User: The target is an ankyrin repeat protein from Megamimivirinae.

Target sequence: MNYSETFFDQVSIKGNVKLLKCWLDSGLELKYTNIAFEFAESPEVLQWWLDSGLKIIYEDLDEYLHNEDIDMLNVWSKSGLPLIFSKNTSPIQSEEIIQWCIKNKVSKKVYMKKK

Starting minibinder sequence: GKLKLSSEEQFDLVRRFLFANEELFDLPESSLIRIAKDENGNEVKLDIRIERKIDKNGEPYNMIYVYVPDSGVSLPFTRDELKILRFLVERQ

Folding the sequences together gives this model.
């Protein structure tokens, strides 16, 4: 049974842990991309991936910063994985997110404009 | 305040709707409006776009995009992906 590599990215973004667990146990070829991790909307789903033993693929966490998603950012910071953000983003205006960045030693270039 | 469907509820609504309406995968390219009900019985207007695509082997198939109000993005499905999803749900 063939399916695109984006199908379970969609399940990761919008779905639930029960579906992901069934998928892992299914015998299907496991196809997923960085999108599954960079755009997940549920902290419980992200934690499931972290606990799964599957390879975690991500380039940056910009989406969570832009969306001011403190719950997801906290899951990432607790994971021990590198907190990777693009430089030269627009300034972050949320004080809560700024304080999270300070606490987690994120470079000022990420949440404040250069200069 | 306002209550919005969570990401999981949006996905489950679309999944249940498509499970009950698999004939949509046999329709020609079109845009449709359908009414589904959420878990509380409230009517939800679904915007459906059926797009005909060709796979890498030259075989045609339909991709169905379902937009749930306020979700920000349409959810895409092929018939094979829906069958996979049904298989997974039934194995719980």
């Amino acid at each position: 049974m063939n399916y695109s590599e984006t199908f379970f990215d969609q399940v990761s973004i919008k779905g639930n842990v029960k579906l992901l667990k069934c998928w892992l146990d299914s015998g299907l070829e496991l196809k997923y991309t960085n999108i599954a991790f960079e755009f997940a909307e549920s902290p419980e789903v992200l934690q499931w991936w972290l606990d799964s033993g599957l390879k975690i693929i991500y380039e940056d966490l910009d989406e969570y910063l832009h969306n001011e998603d403190i719950d997801m950012l906290n899951v990432w910071s607790k994971s021990g994985l590198p907190l990777i953000f693009s430089k030269n983003t627009s300034p972050i205006q949320s004080e809560e997110i700024i304080q999270w960045c300070i606490k987690n030693k994120v470079s000022k270039k990420v949440y404040m404009k250069k200069k | 305040g306002k209550l919005k469907l969570s990401s999981e509820e949006q996905f489950d609504l679309v999944r249940r709707f498509l499970f009950a309406n698999e004939e949509l995968f046999d329709l020609p390219e079109s845009s449709l409006i359908r009414i589904a009900k959420d878990e509380n019985g409230n009517e939800v207007k679904l915007d459906i776009r059926i797009e005909r695509k060709i796979d890498k082997n030259g075989e045609p198939y339909n991709m169905i995009y379902v937009y749930v109000p306020d979700s920000g993005v349409s959810l895409p499905f092929t018939r094979d992906e829906l069958k996979i999803l049904r298989f997974l749900v039934e194995r719980q």

Advisor: All structures and outcomes here are predictions from a structural model, plausible but not verified by experiment.

User: What happens with lysine in place of the binder's Pro76, a strand residue resting against target Gln10?

Advisor: Predicted affinity is much higher, and this candidate becomes the reference. Lys76 packs against target Thr6 and hydrogen-bonds through its backbone to target Gln10. Proline lacks a backbone NH, so restoring that group while supplying a longer side chain may explain the gain.

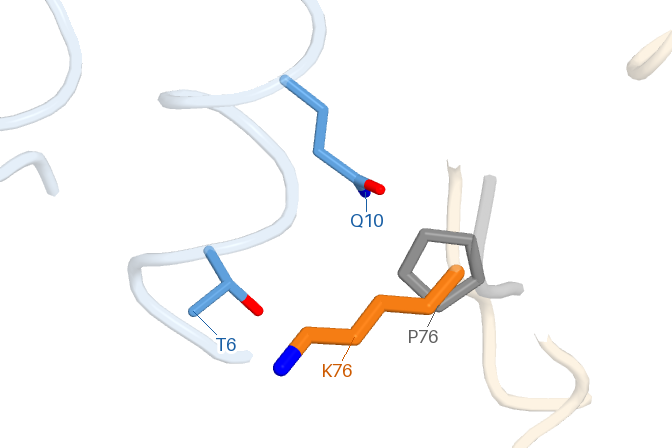
Lysine in place of Pro76 near target Thr6 and Gln10, with the old side chain gray, the new one orange and target residues blue. Each close-up shows one of several predicted models, with close polar atoms joined by dashes; the discussion ignores those that don't recur across predictions.

User: How about methionine in place of Arg15, glutamine in place of Asp55 and phenylalanine in place of Leu75? Only Leu75 has steady contacts, with target Gln10 and Lys14.

Advisor: This combination has much lower predicted affinity. Phe75 keeps only target Lys14, while Met15 and Gln55 find no lasting partner. The binder also loses its Gln10 hydrogen bond to target Lys14 and its Lys76 contact with target Thr6. The ring may disturb this edge, though the three substitutions are not separated here.

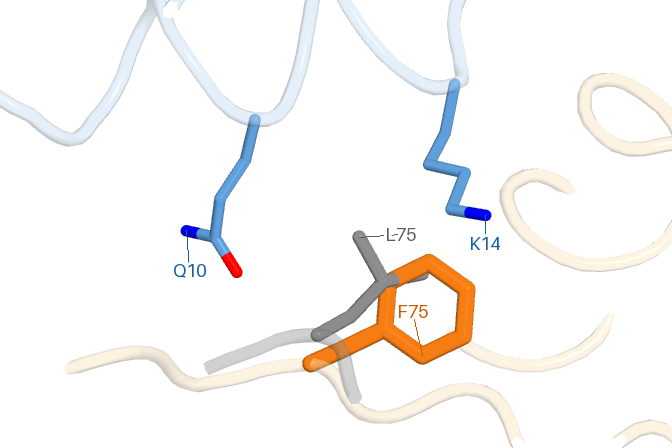
Phenylalanine in place of Leu75, with target Gln10 and Lys14.

User: Leu85, in the binder's third helix, lies against target Phe7 and Leu19. What does serine do there?

Advisor: Predicted affinity is far lower, and the model cannot place the binder reliably. In this background, a small polar side chain probably leaves those hydrophobic residues poorly covered.

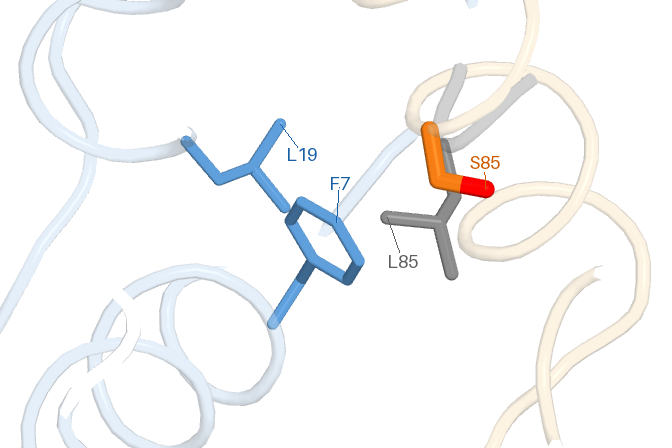
Serine in place of Leu85, with target Phe7 and Leu19.

User: And phenylalanine in place of Leu75 by itself, where leucine touches target Gln10 and Lys14?

Advisor: Again predicted affinity is much lower, this time without a dependable binding arrangement. The substitution is harmful on its own, perhaps because a broad, rigid ring fits poorly where leucine sits.

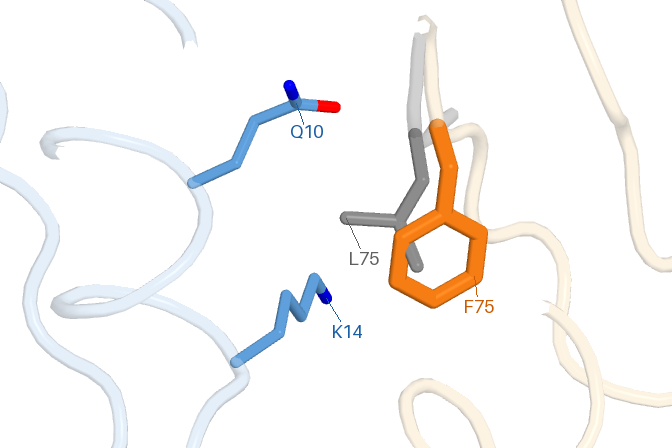
Phenylalanine in place of Leu75, beside target Gln10 and Lys14.

User: Take serine in place of Glu8, methionine in place of Arg15 and serine in place of Leu85. Glu8 touches target Asn16 and bonds backbone to backbone with target Lys14, Arg15 has no steady partner, and Leu85 covers target Phe7 and Leu19.

Advisor: Predicted affinity is higher, and all three carry forward into the reference. Ser8 keeps the backbone bond and adds one to the backbone of target Gly15. Met15 packs against target Leu19, and Ser85 hydrogen-bonds to target Trp23. The binder's Asp12 and Asp80 also gain bonds, to target Asn16 and Asn2 respectively. Since Ser85 alone is harmful, its effect depends on its companions; Met15 may supply the cover that Leu85 gave.

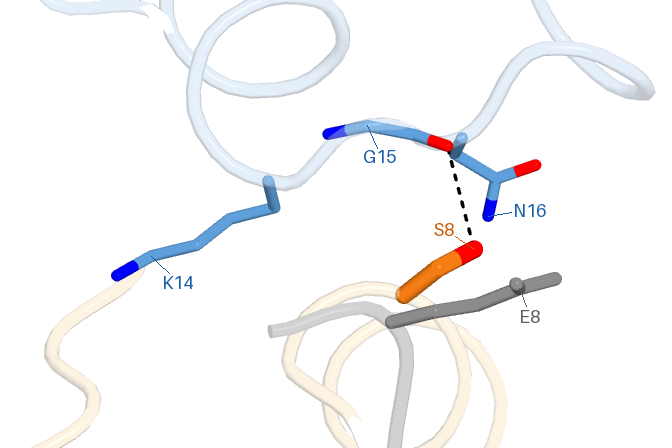
Serine in place of Glu8, with target Lys14, Gly15 and Asn16.

User: What about glutamine in place of Asp80, with tryptophan in place of both Glu81 and Ile84? Asp80 bonds to target Asn2, Glu81 bonds to target Ser4 and touches its Tyr3 and Phe7, and Ile84 meets target Met1, Tyr3 and Trp23.

Advisor: The result is much lower predicted affinity. Gln80 touches target Met1; Trp81 reaches target Phe7, Val11 and Trp23; and Trp84 meets target Met1, Trp23 and Leu28. The old hydrogen bonds to target Asn2 and Ser4 vanish, however, and extra hydrophobic contact apparently cannot compensate.

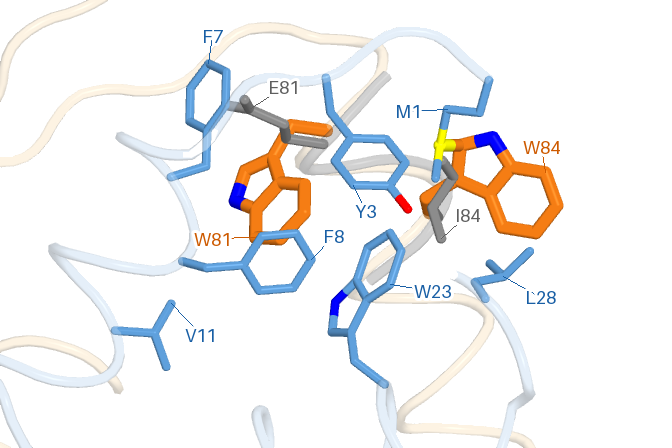
Tryptophan in place of Glu81 and Ile84, with target residues including Tyr3, Phe7 and Trp23.

User: Consider asparagine in place of Ser8, serine in place of Asp80 and valine in place of Ile84. The originals bond to target Lys14 and Gly15, bond to target Asn2, and touch target Met1, Tyr3 and Trp23, respectively.

Advisor: Predicted affinity is far lower. Ser80 preserves its predecessor's contacts, but Asn8 loses the bond to target Gly15 while touching it and target Asn16. Val84 misses target Tyr3, and Met15 leaves target Leu19. Several small losses may add up.

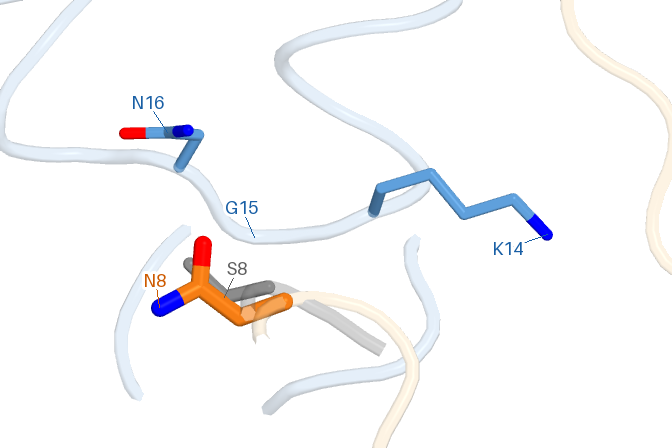
Asparagine in place of Ser8, with target Lys14, Gly15 and Asn16.

User: What of proline in place of Ser8, isoleucine in place of Phe11 and glycine in place of Glu81? Ser8 bonds to target Lys14 and Gly15, Glu81 to target Ser4, and Phe11 spans target Gln10, Val11, Lys14, Asn16 and Leu19.

Advisor: Predicted affinity is much lower, and no convincing complex emerges. Any of them could contribute: proline removes a backbone donor, isoleucine offers less surface, and glycine removes the carboxylate.

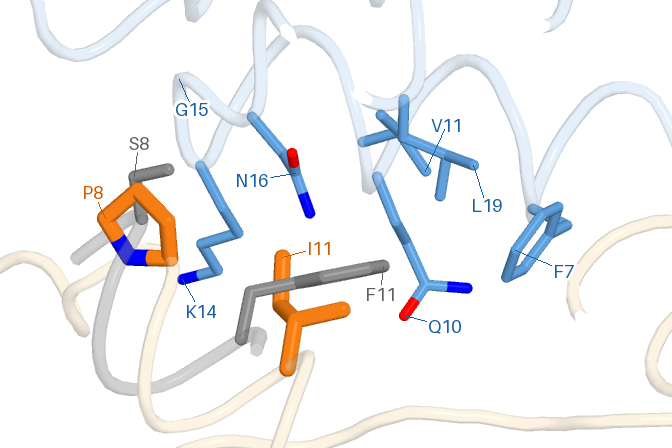
Isoleucine in place of Phe11 and proline in place of Ser8, with target residues including Val11, Lys14 and Asn16.

User: Suppose the only substitution is lysine in place of Glu81, which touches target Tyr3 and Phe7 and bonds to target Ser4.

Advisor: That leaves predicted affinity far lower and the binder's position uncertain. Glutamate can accept hydrogen bonds from the serine's backbone and hydroxyl, a role that lysine's positively charged amine cannot fill, which is the likely cause.

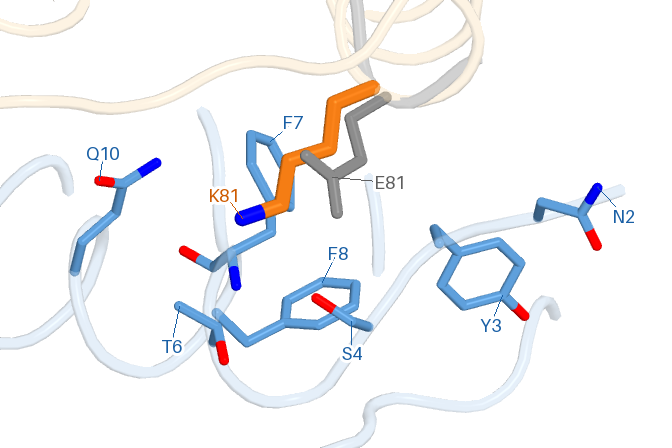
Lysine in place of Glu81, laid onto the reference's pose, near target Tyr3, Ser4 and Phe7.

User: How do alanine in place of Ser8, glutamate in place of Asp12 and valine in place of Asp80 fare? The originals hydrogen-bond to target Lys14 and Gly15, to target Asn16, and to target Asn2, respectively.

Advisor: Together they give much lower predicted affinity. Ala8 retains the backbone bond to target Lys14 but merely touches target Gly15. Glu12 only grazes target Asn16, and Val80 hardly reaches target Met1 and Asn2. Each position gives up a hydrogen bond, suggesting that short polar side chains suit these spots.

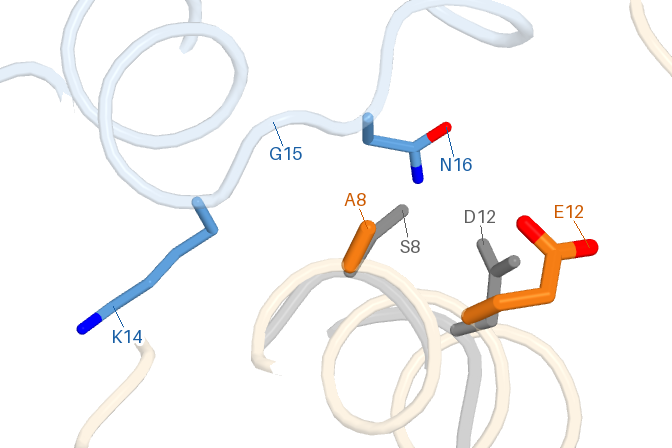
Alanine in place of Ser8 and glutamate in place of Asp12, with target Lys14, Gly15 and Asn16.

User: What about glutamine in place of Asp55, which just brushes target Asn2, and asparagine in place of Arg91, which has no lasting contact?

Advisor: Predicted affinity is higher, so both join the reference. Gln55 packs against target Asn2, while Asn91 makes no steady contact. Glutamine's extra reach may help, although its share is not isolated and some contacts fade, including that between Met15 and target Leu19.

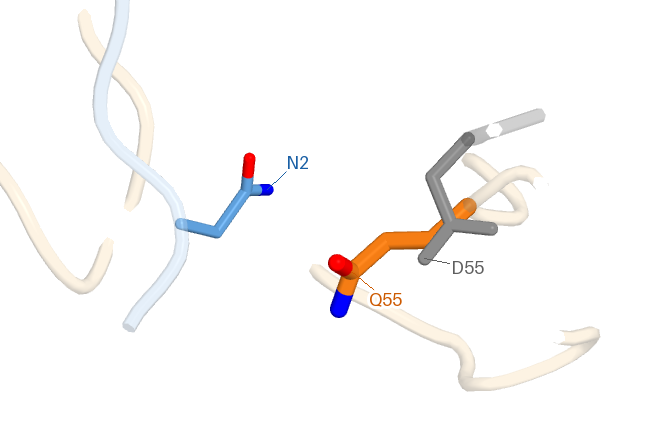
Glutamine in place of Asp55, with target Asn2.

User: Next come leucine in place of Lys76, glutamine in place of Asp80 and isoleucine in place of Ser85. These positions currently bond to target Gln10, Asn2 and Trp23, respectively.

Advisor: This candidate's predicted affinity is much lower, and the model settles on no trustworthy pose. Isoleucine cannot keep serine's side-chain bond, and glutamine may be too long at position 80, but neither can be singled out.

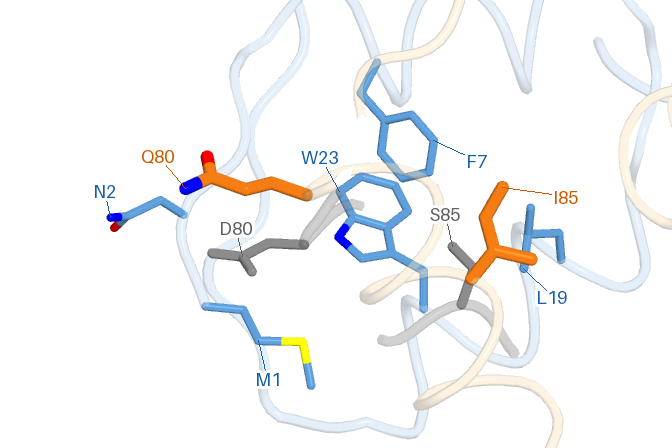
Isoleucine in place of Ser85 and glutamine in place of Asp80, with target residues including Asn2 and Trp23.

User: In this reference Leu75 packs against target Lys14. What does phenylalanine in its place do now?

Advisor: Predicted affinity is lower. The ring still meets target Lys14, and the binder gains contacts elsewhere, but Gln55 loses target Asn2. Phenylalanine is unfavorable in this background too, possibly because accommodating it shifts the binder.

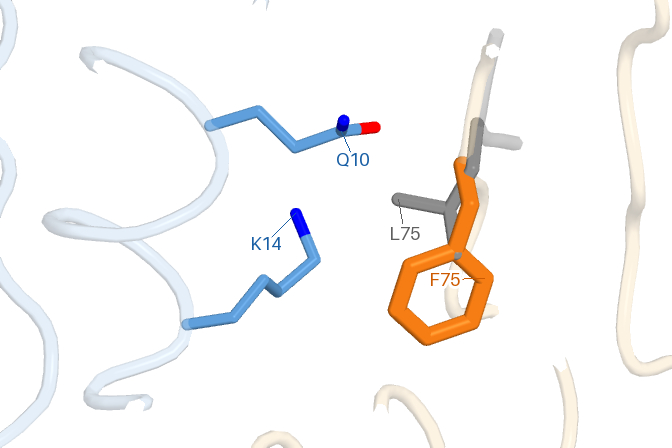
Phenylalanine in place of Leu75, near target Gln10 and Lys14.

User: And aspartate in place of Glu81, which touches target Tyr3 and Phe7 and bonds to the backbone of target Ser4?

Advisor: Despite the conserved charge, predicted affinity is far lower. Asp81 still bonds to target Ser4 and touches target Phe7, but leaves target Tyr3. Meanwhile Gln55 loses its packing against target Asn2, and Thr78 and Asp80 lose their bonds to its backbone. The shorter side chain probably reaches the serine at its neighbors' expense.

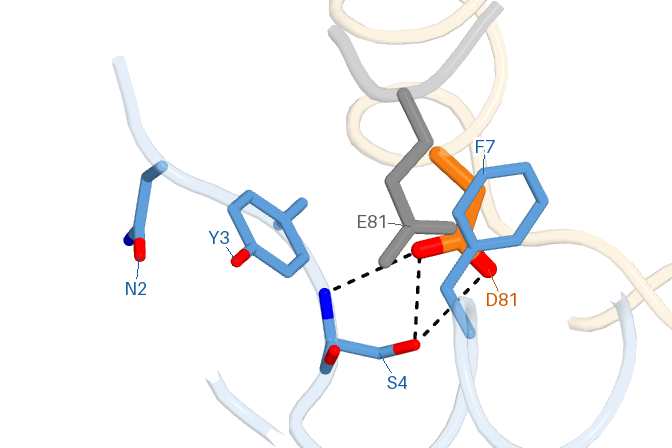
Aspartate in place of Glu81, with target Asn2, Tyr3, Ser4 and Phe7.

User: Phe25, in the binder's second helix, has no steady target contact. What does tyrosine in its place do?

Advisor: Predicted affinity is higher, making this the reference. Tyr25 has no steady contact either, though Glu81 regains a bond to the side chain of target Ser4. Any effect is presumably indirect, and the contacts do not really explain it.

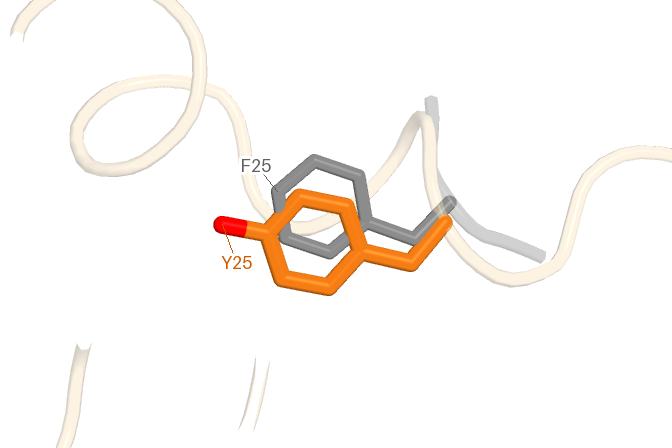
Tyrosine in place of Phe25, with no target residue close enough to draw.

User: What about leucine in place of Val73, which only skims target Lys14?

Advisor: Predicted affinity is essentially unchanged, and the reference stays. Leu73 makes the same faint contact, so the extra carbon seems to find little use.

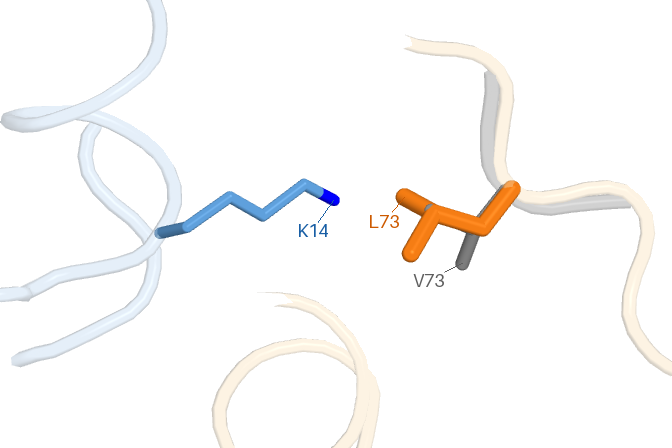
Leucine in place of Val73, with target Lys14.

User: Take glutamine in place of Leu75 and glycine in place of Lys76. Leu75 lightly touches target Gln10 and Lys14, while Lys76 packs against target Thr6 and bonds to target Gln10.

Advisor: The pair has lower predicted affinity. Gln75 keeps the light contacts, but Gly76 holds neither partner. Glycine may loosen the strand, suggesting that a backbone NH alone is insufficient, though Gln75 could also contribute.

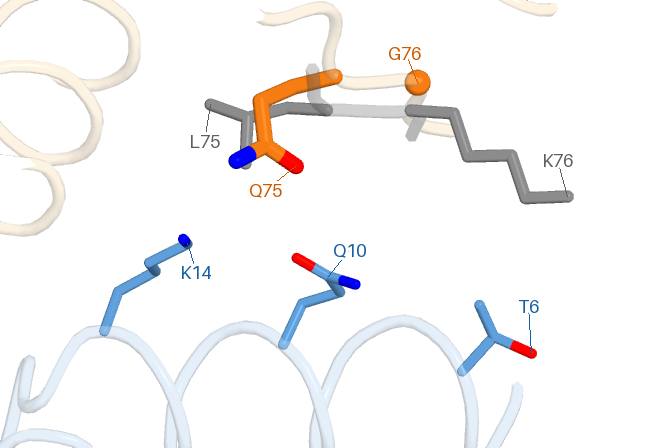
Glycine in place of Lys76 and glutamine in place of Leu75, with target Thr6, Gln10 and Lys14.

User: Which design is best overall, and what does this target want?

Advisor: The best is the reference that gains Tyr25, with predicted affinity much higher than the starting design's. It also carries Ser8, Met15, Gln55, Lys76, Ser85 and Asn91.

Final sequence: GKLKLSSSEQFDLVMRFLFANEELYDLPESSLIRIAKDENGNEVKLDIRIERKIQKNGEPYNMIYVYVPDSGVSLKFTRDELKISRFLVENQ

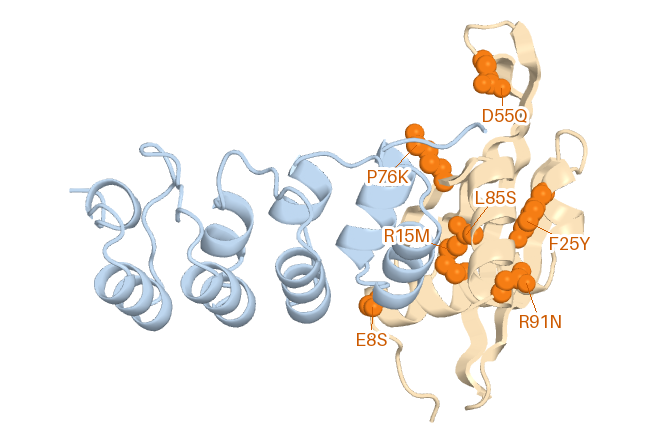
The whole final complex, with the target pale blue, the binder pale orange and side chains that differ from the start as orange spheres.

The predictions favor precisely sized polar groups around a hydrophobic center. At the target's N-terminus, that means binder Glu81 bonding to Ser4, with binder Thr78, Asp80 and Gln55 gathered around Asn2. Along the target's Lys14 to Asn16 stretch, they favor the binder's small Ser7, Ser8 and Asp12. Lysine suits binder position 76, facing target Thr6 and Gln10.

Between these sites, binder Phe11 covers target Val11, binder Phe77 meets target Phe7, and binder Ile84 and Leu88 lie against target Trp23, though none of these four is tested alone. Serine at binder position 85 is favored only in company, arriving with Ser8 and Met15.

The predictions argue against phenylalanine at 75, proline at 76, shortening Glu81 or reversing its charge, and trading the third helix's hydrogen bonds for bulk.